Designing a minibinder for archaeal peptidyl-tRNA hydrolase

This site on archaeal peptidyl-tRNA hydrolase mixes exposed nonpolar side chains with charged and polar ones. A binder faces the problem of covering the greasy parts without stripping water from polar groups that then find no partner. All complexes here are models, and the binding outcomes drawn from them are predictions, not measurements.

Target sequence: MYEQVIIIRNDLKMGKGKIAAQASHAAIQAFLHAEKICPDVVKKWMNEGQKKVVLKVNSESELLEVFKNANIEGLPVGLIRDAGRTQIASGTLTAVGIGPEKEEKISKITKDLKLL

Starting binder sequence: SEEIRRLIRRNRENFEILIEALEKGEIDVELFVEIVAKIVDRLLEEGLTEEDRREVLEIVEELLREIEGKNEKAARMLREAIEKLRR

Here is the predicted structure of the unmutated complex.
Amino acid sequence: MYEQVIIIRNDLKMGKGKIAAQASHAAIQAFLHAEKICPDVVKKWMNEGQKKVVLKVNSESELLEVFKNANIEGLPVGLIRDAGRTQIASGTLTAVGIGPEKEEKISKITKDLKLL
Amino acid sequence: SEEIRRLIRRNRENFEILIEALEKGEIDVELFVEIVAKIVDRLLEEGLTEEDRREVLEIVEELLREIEGKNEKAARMLREAIEKLRR
């Protein structure tokens, strides 16, 4: 079974619309990466209905840990930044997308995370 | 083997993702290099042919050239990864 997992920063207290937008960005970025590295997996996931699971973390550090582990495992991944929340030129990191990929490969990274 | 070559190809694309994130300021150089070093450790655990080991070494050496003189902590971590790859 193939899935895409979206990880959202719950600590940011984003409204529903913003969460939906950030999750959409994460899904697209991870998909674009997946098309480059595992197009056969993408086709299977698309044929199965594009399953997505949305999970949460409560800090930037936890979000970056997920991003780190996804890269170490060579999984399709996207890191999402919202624009302009500080006087420093970096925006707020809001979400990570992983996959599509087999559920058991993604679960190595996400098994302890809770549903949003 | 063919499975290891696929893993290396996947990690090359992830290296590009990491470089872009670094350039955009989404991650700092210390996190970037930590991830690269851990990818190297994982690839070594998978068992690399001499050809694959050389390819990974070339990638990491290119990264070192880009950051040498700019961040000594990151450069040291990359040099340690290179030393492991040369064994």

Each mutant is compared with the template, meaning the best design so far.

1. Q: What happens when binder leucine 18 is changed to histidine?

A: Predicted affinity decreases sharply. Leu18, in the first helix, lies against target Phe67 and Asn71, whereas the mutant cannot be placed reliably. A bulky, polar ring probably fits this spot poorly.

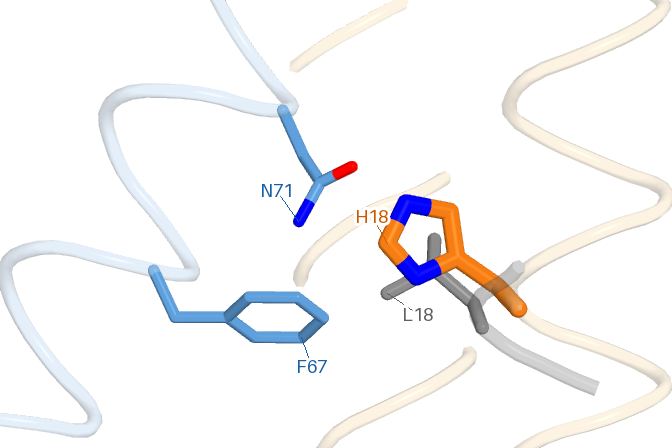
Leucine 18 to histidine beside target Phe67 and Asn71, with the old side chain gray, the new one orange and target residues blue. Dashes in these pictures mark polar contacts in a single prediction; a bond that most other predictions lack is treated as absent in the text.

2. Q: How does the binder fare with glycine 25 to proline and glutamate 26 to aspartate?

A: The modelled interface deteriorates badly. In the template's loop, Gly25 grazes target Ser90 and Glu26 rests on target Leu79, Arg81 and Leu93. The mutant has no dependable binding position. Proline may constrain the turn, or aspartate may fall short.

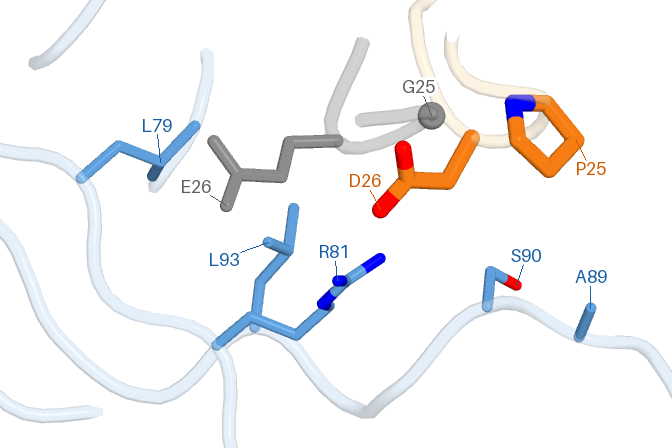
Glycine 25 to proline and glutamate 26 to aspartate, laid onto the earlier pose near target Leu79, Arg81, Ser90 and Leu93.

3. Q: What does leucine 18 to valine do?

A: Predicted affinity increases, and this mutant becomes the template. Val18 keeps contact with target Asn71 but leaves Phe67, which binder Ile35 now reaches. Binder Glu34 also settles against target Lys68. A smaller nonpolar residue may let the second helix sit closer.

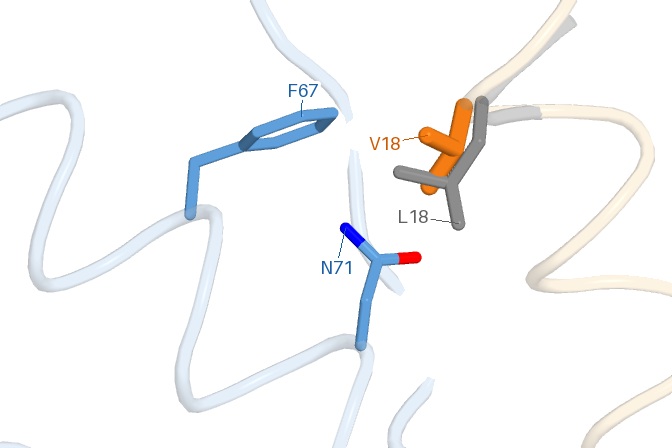
Leucine 18 to valine beside target Phe67 and Asn71.

4. Q: What follows from asparagine 14 to aspartate with lysine 24 to alanine?

A: The modelled interface deteriorates. Binder Asn14 hydrogen-bonds to target Asn71 and the Leu75 backbone, while Asp14 holds no lasting contact. Binder Arg10 also loses its salt bridge to target Glu101. Ala24 preserves the backbone hydrogen bond to target Arg81, so suspicion falls on aspartate, which lacks the amide's hydrogen-bond donor.

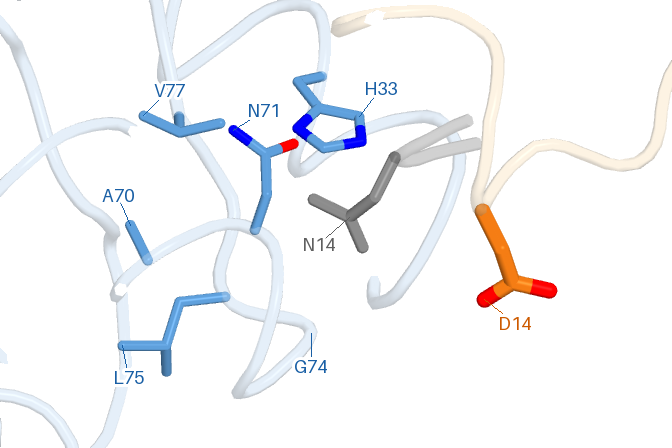
Asparagine 14 to aspartate near target Asn71, Gly74 and Leu75.

5. Q: And glutamate 13 to glycine?

A: Predicted affinity is essentially unchanged, and the template stays. Glu13, in the first helix, pairs with target Lys36 and leans on Ile37; glycine only brushes His33 and Ile37. A new backbone hydrogen bond from binder Gly25 to target Arg81 may offset the loss.

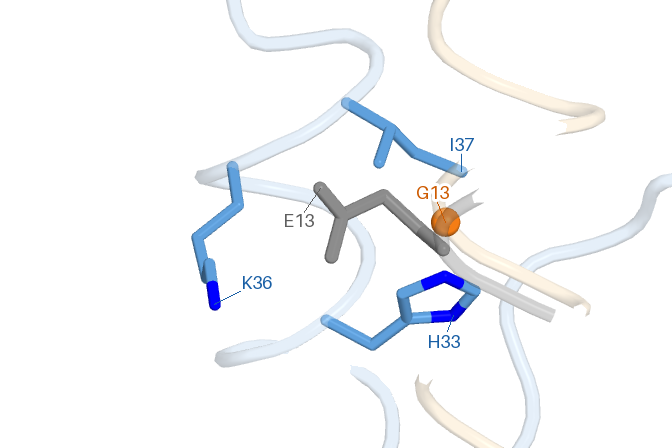
Glutamate 13 to glycine near target His33, Lys36 and Ile37.

6. Q: What comes of glutamate 13 to lysine plus isoleucine 27 to methionine?

A: A large decrease in predicted affinity. Lys13 still meets target Ile37 but cannot form the salt bridge with Lys36. In the loop, Met27 only skims target Phe67, where isoleucine sat snugly. The binder shifts, and either replacement could be responsible.

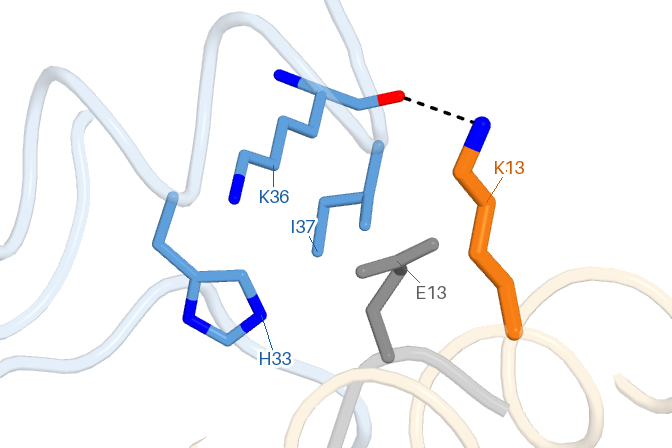
Glutamate 13 to lysine near target His33, Lys36 and Ile37.

7. Q: What is the effect of leucine 31 to histidine?

A: The modelled interface deteriorates greatly. Leu31, in the second helix, covers target Leu64 and Lys68. Histidine makes no stable contact, and binder Ile27 comes off target Phe67. This patch apparently needs a nonpolar partner.

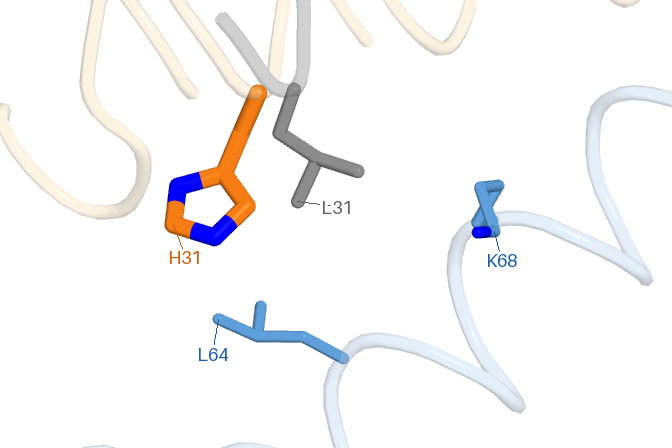
Leucine 31 to histidine beside target Leu64 and Lys68.

8. Q: How do lysine 38 to glutamate and isoleucine 39 to glutamate turn out?

A: Predicted affinity decreases steeply. Both original residues extend from the second helix onto target Ile72, and Ile39 also meets Asn71. The mutant's placement is uncertain. Glu38 could in principle relieve repulsion from target Lys68, but burying carboxylates against Ile72 would likely cost more.

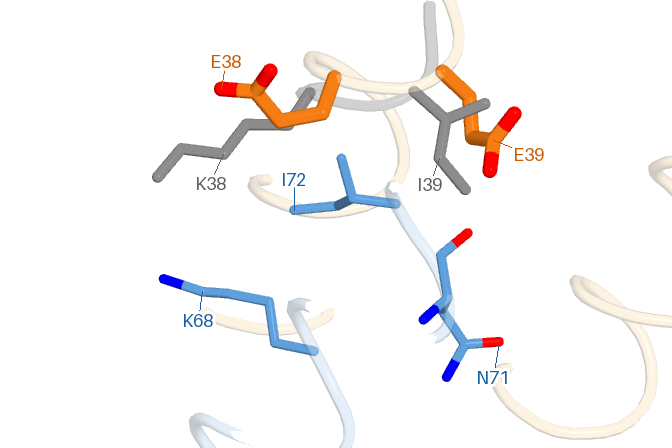
Lysine 38 and isoleucine 39, each changed to glutamate, near target Lys68, Asn71 and Ile72.

9. Q: What about lysine 24 to isoleucine and glutamate 26 to isoleucine?

A: The modelled interface deteriorates markedly. Position 24 loses its backbone hydrogen bond to target Arg81. Ile26 retains contact with target Leu79, Arg81 and Leu93, but offers the arginine no negative charge. Branched side chains might also strain the turn.

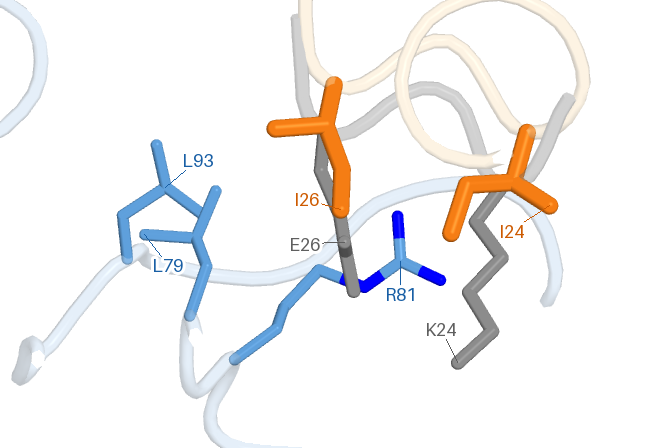
Lysine 24 and glutamate 26, each changed to isoleucine, near target Leu79, Arg81 and Leu93.

10. Q: Where do leucine 7 to lysine and isoleucine 39 to methionine lead?

A: The modelled interface improves, and both replacements enter the template. Position 7, in the first helix, has no regular target contact either way. Met39 meets target Asn71 and Ile72 as isoleucine did, while binder Arg42 loses hydrogen bonds to the target backbone. Flexible methionine may fit better, but the contacts do not explain the gain.

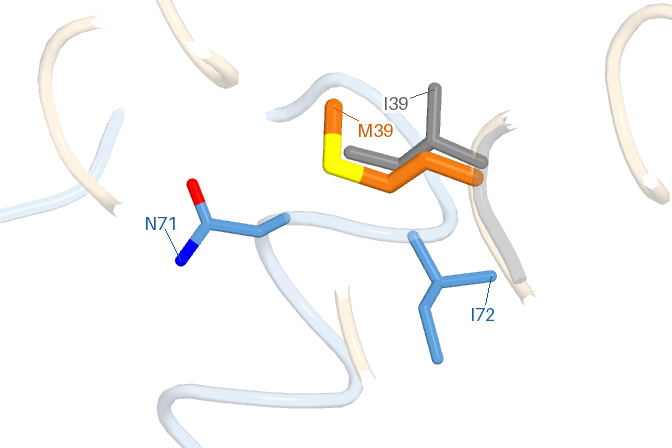
Isoleucine 39 to methionine beside target Asn71 and Ile72.

11. Q: What if glutamate 13 to glycine accompanies glutamate 34 to aspartate?

A: Predicted affinity decreases. Gly13 gives up target Lys36 and Ile37, and binder Arg10 loses its hydrogen bond to the target Gly74 backbone. In the second helix, Asp34 keeps the salt bridge to target Lys68 but no longer lies along it. Small losses may be adding up.

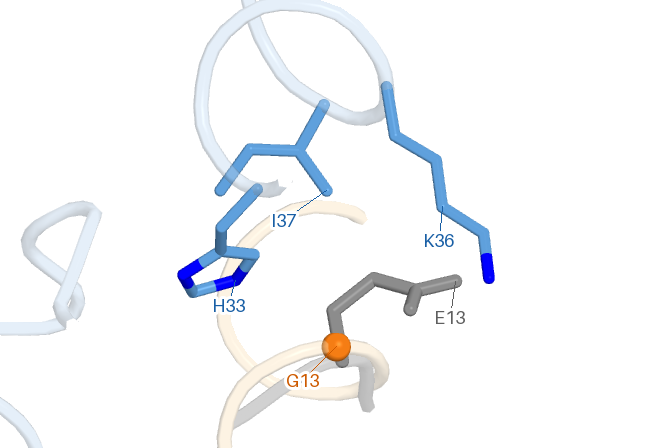
Glutamate 13 to glycine near target His33, Lys36 and Ile37.

12. Q: What results from isoleucine 27 to valine?

A: Predicted affinity decreases substantially. Valine still touches target Phe67, and contacts are gained elsewhere, so the contacts leave the drop unexplained. Given the methionine mutant too, isoleucine's exact shape may matter.

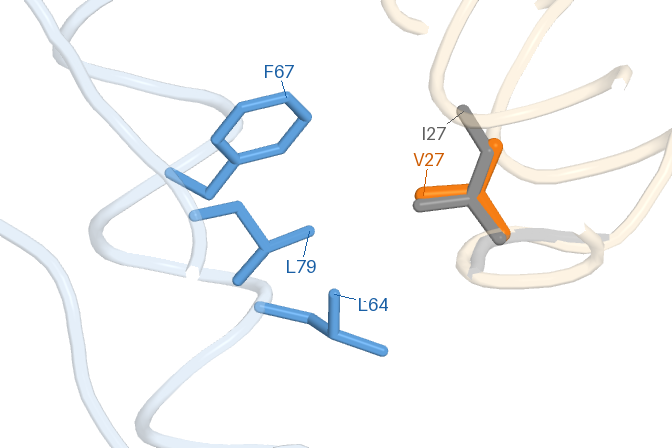
Isoleucine 27 to valine near target Leu64, Phe67 and Leu79.

13. Q: How does lysine 24 to glutamate perform with glutamate 34 to aspartate?

A: The modelled interface holds about level, so neither is kept. Glu24 retains the backbone hydrogen bond to target Arg81 and adds a salt bridge. Asp34 still pairs with target Lys68 but loses the packing against it. These effects may cancel.

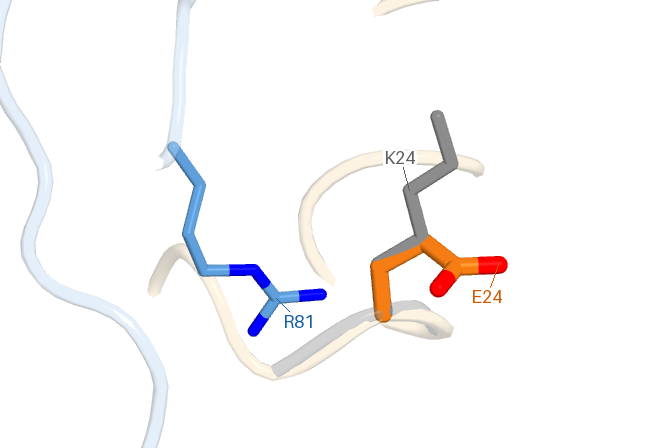
Lysine 24 to glutamate beside target Arg81.

14. Q: What happens with alanine 21 to leucine and arginine 42 to lysine?

A: The modelled interface deteriorates severely. Leu21 contacts target Phe67 as alanine did, and Lys42 preserves the salt bridge to target Glu73. Yet binder Asn14 loses its hydrogen bond to target Asn71, and binder Glu13 its pairing with Lys36. Leucine's bulk may displace the first helix, though it is not tested alone.

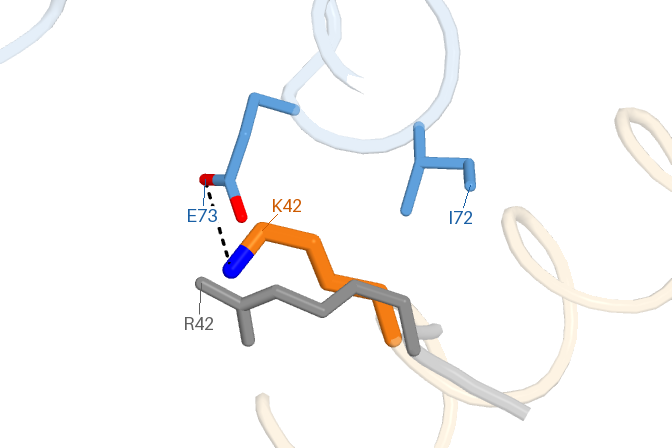
Arginine 42 to lysine near target Ile72 and Glu73.

15. Q: What do binder glutamate 72 to proline and arginine 87 to glutamine do?

A: Predicted affinity increases, and the template takes both. Position 72 is in the fourth helix and position 87 ends the chain. Neither engages the target before or after, so any benefit is presumably indirect, perhaps through the binder's fold.

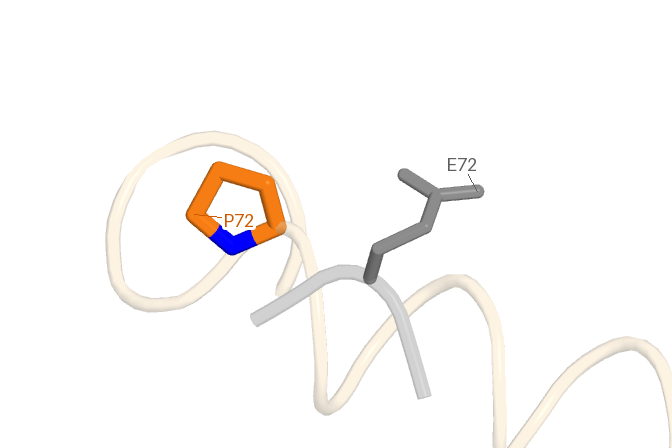
Glutamate 72 to proline, with the old binder laid onto the new pose and no target residue close enough to draw.

16. Q: How does glutamate 13 to glycine fare alongside glutamate 46 to alanine?

A: Predicted affinity decreases. Loop position 46 stays clear of the target, while Gly13 again forfeits the salt bridge to target Lys36. Binder Arg10 loses its bond to target Gly74, and binder Ile17 leaves target Val77. Glycine may loosen the helix, but it made little difference alone in an earlier template, so blame is uncertain.

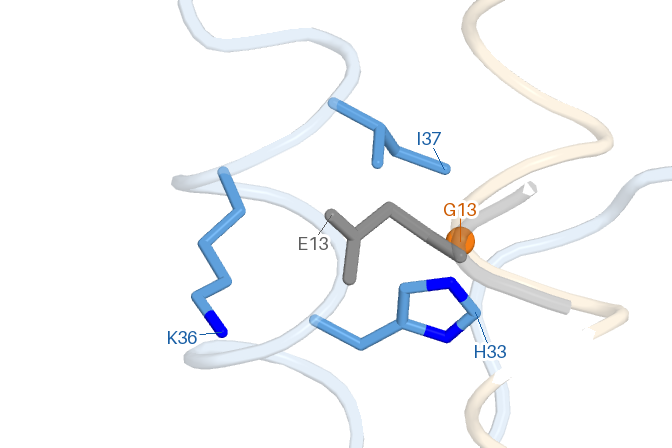
Glutamate 13 to glycine near target His33, Lys36 and Ile37.

The best design is mutant 15, whose modelled interface is confidently placed and far better than the starting one. It carries leucine 7 to lysine, leucine 18 to valine, isoleucine 39 to methionine, glutamate 72 to proline and arginine 87 to glutamine.

Final binder sequence: SEEIRRKIRRNRENFEIVIEALEKGEIDVELFVEIVAKMVDRLLEEGLTEEDRREVLEIVEELLREIEGKNPKAARMLREAIEKLRQ

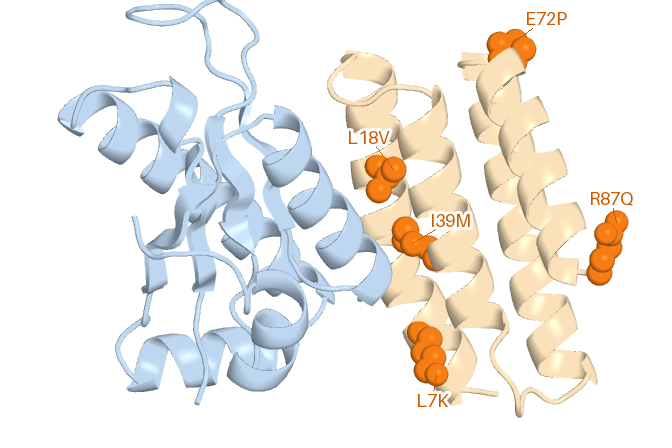
The final complex, with the target pale blue, the binder pale orange and side chains that differ from the start as orange spheres.

The predictions favor closely fitted nonpolar cover of target Leu64, Phe67 and Ile72, supplied by binder Ile17, Ala21, Ile27, Leu31, Ile35 and Met39, with a small valine at 18. They also favor a neutral amide at binder position 14, bonding to target Asn71 and the Leu75 backbone.

Around this core, the favored design sets binder Glu13, Glu26 and Glu34 against target Lys36, Arg81 and Lys68, and binder Arg10 and Arg42 against target Glu101 and Glu73. Position 24 keeps a backbone hydrogen bond to target Arg81.

The models argue against histidine at 18 or 31 and valine at 27. Less certainly, since these replacements come in pairs, they discourage a carboxylate at 14 or 39, added bulk at 21, and proline or isoleucine in the turn from 24 to 26.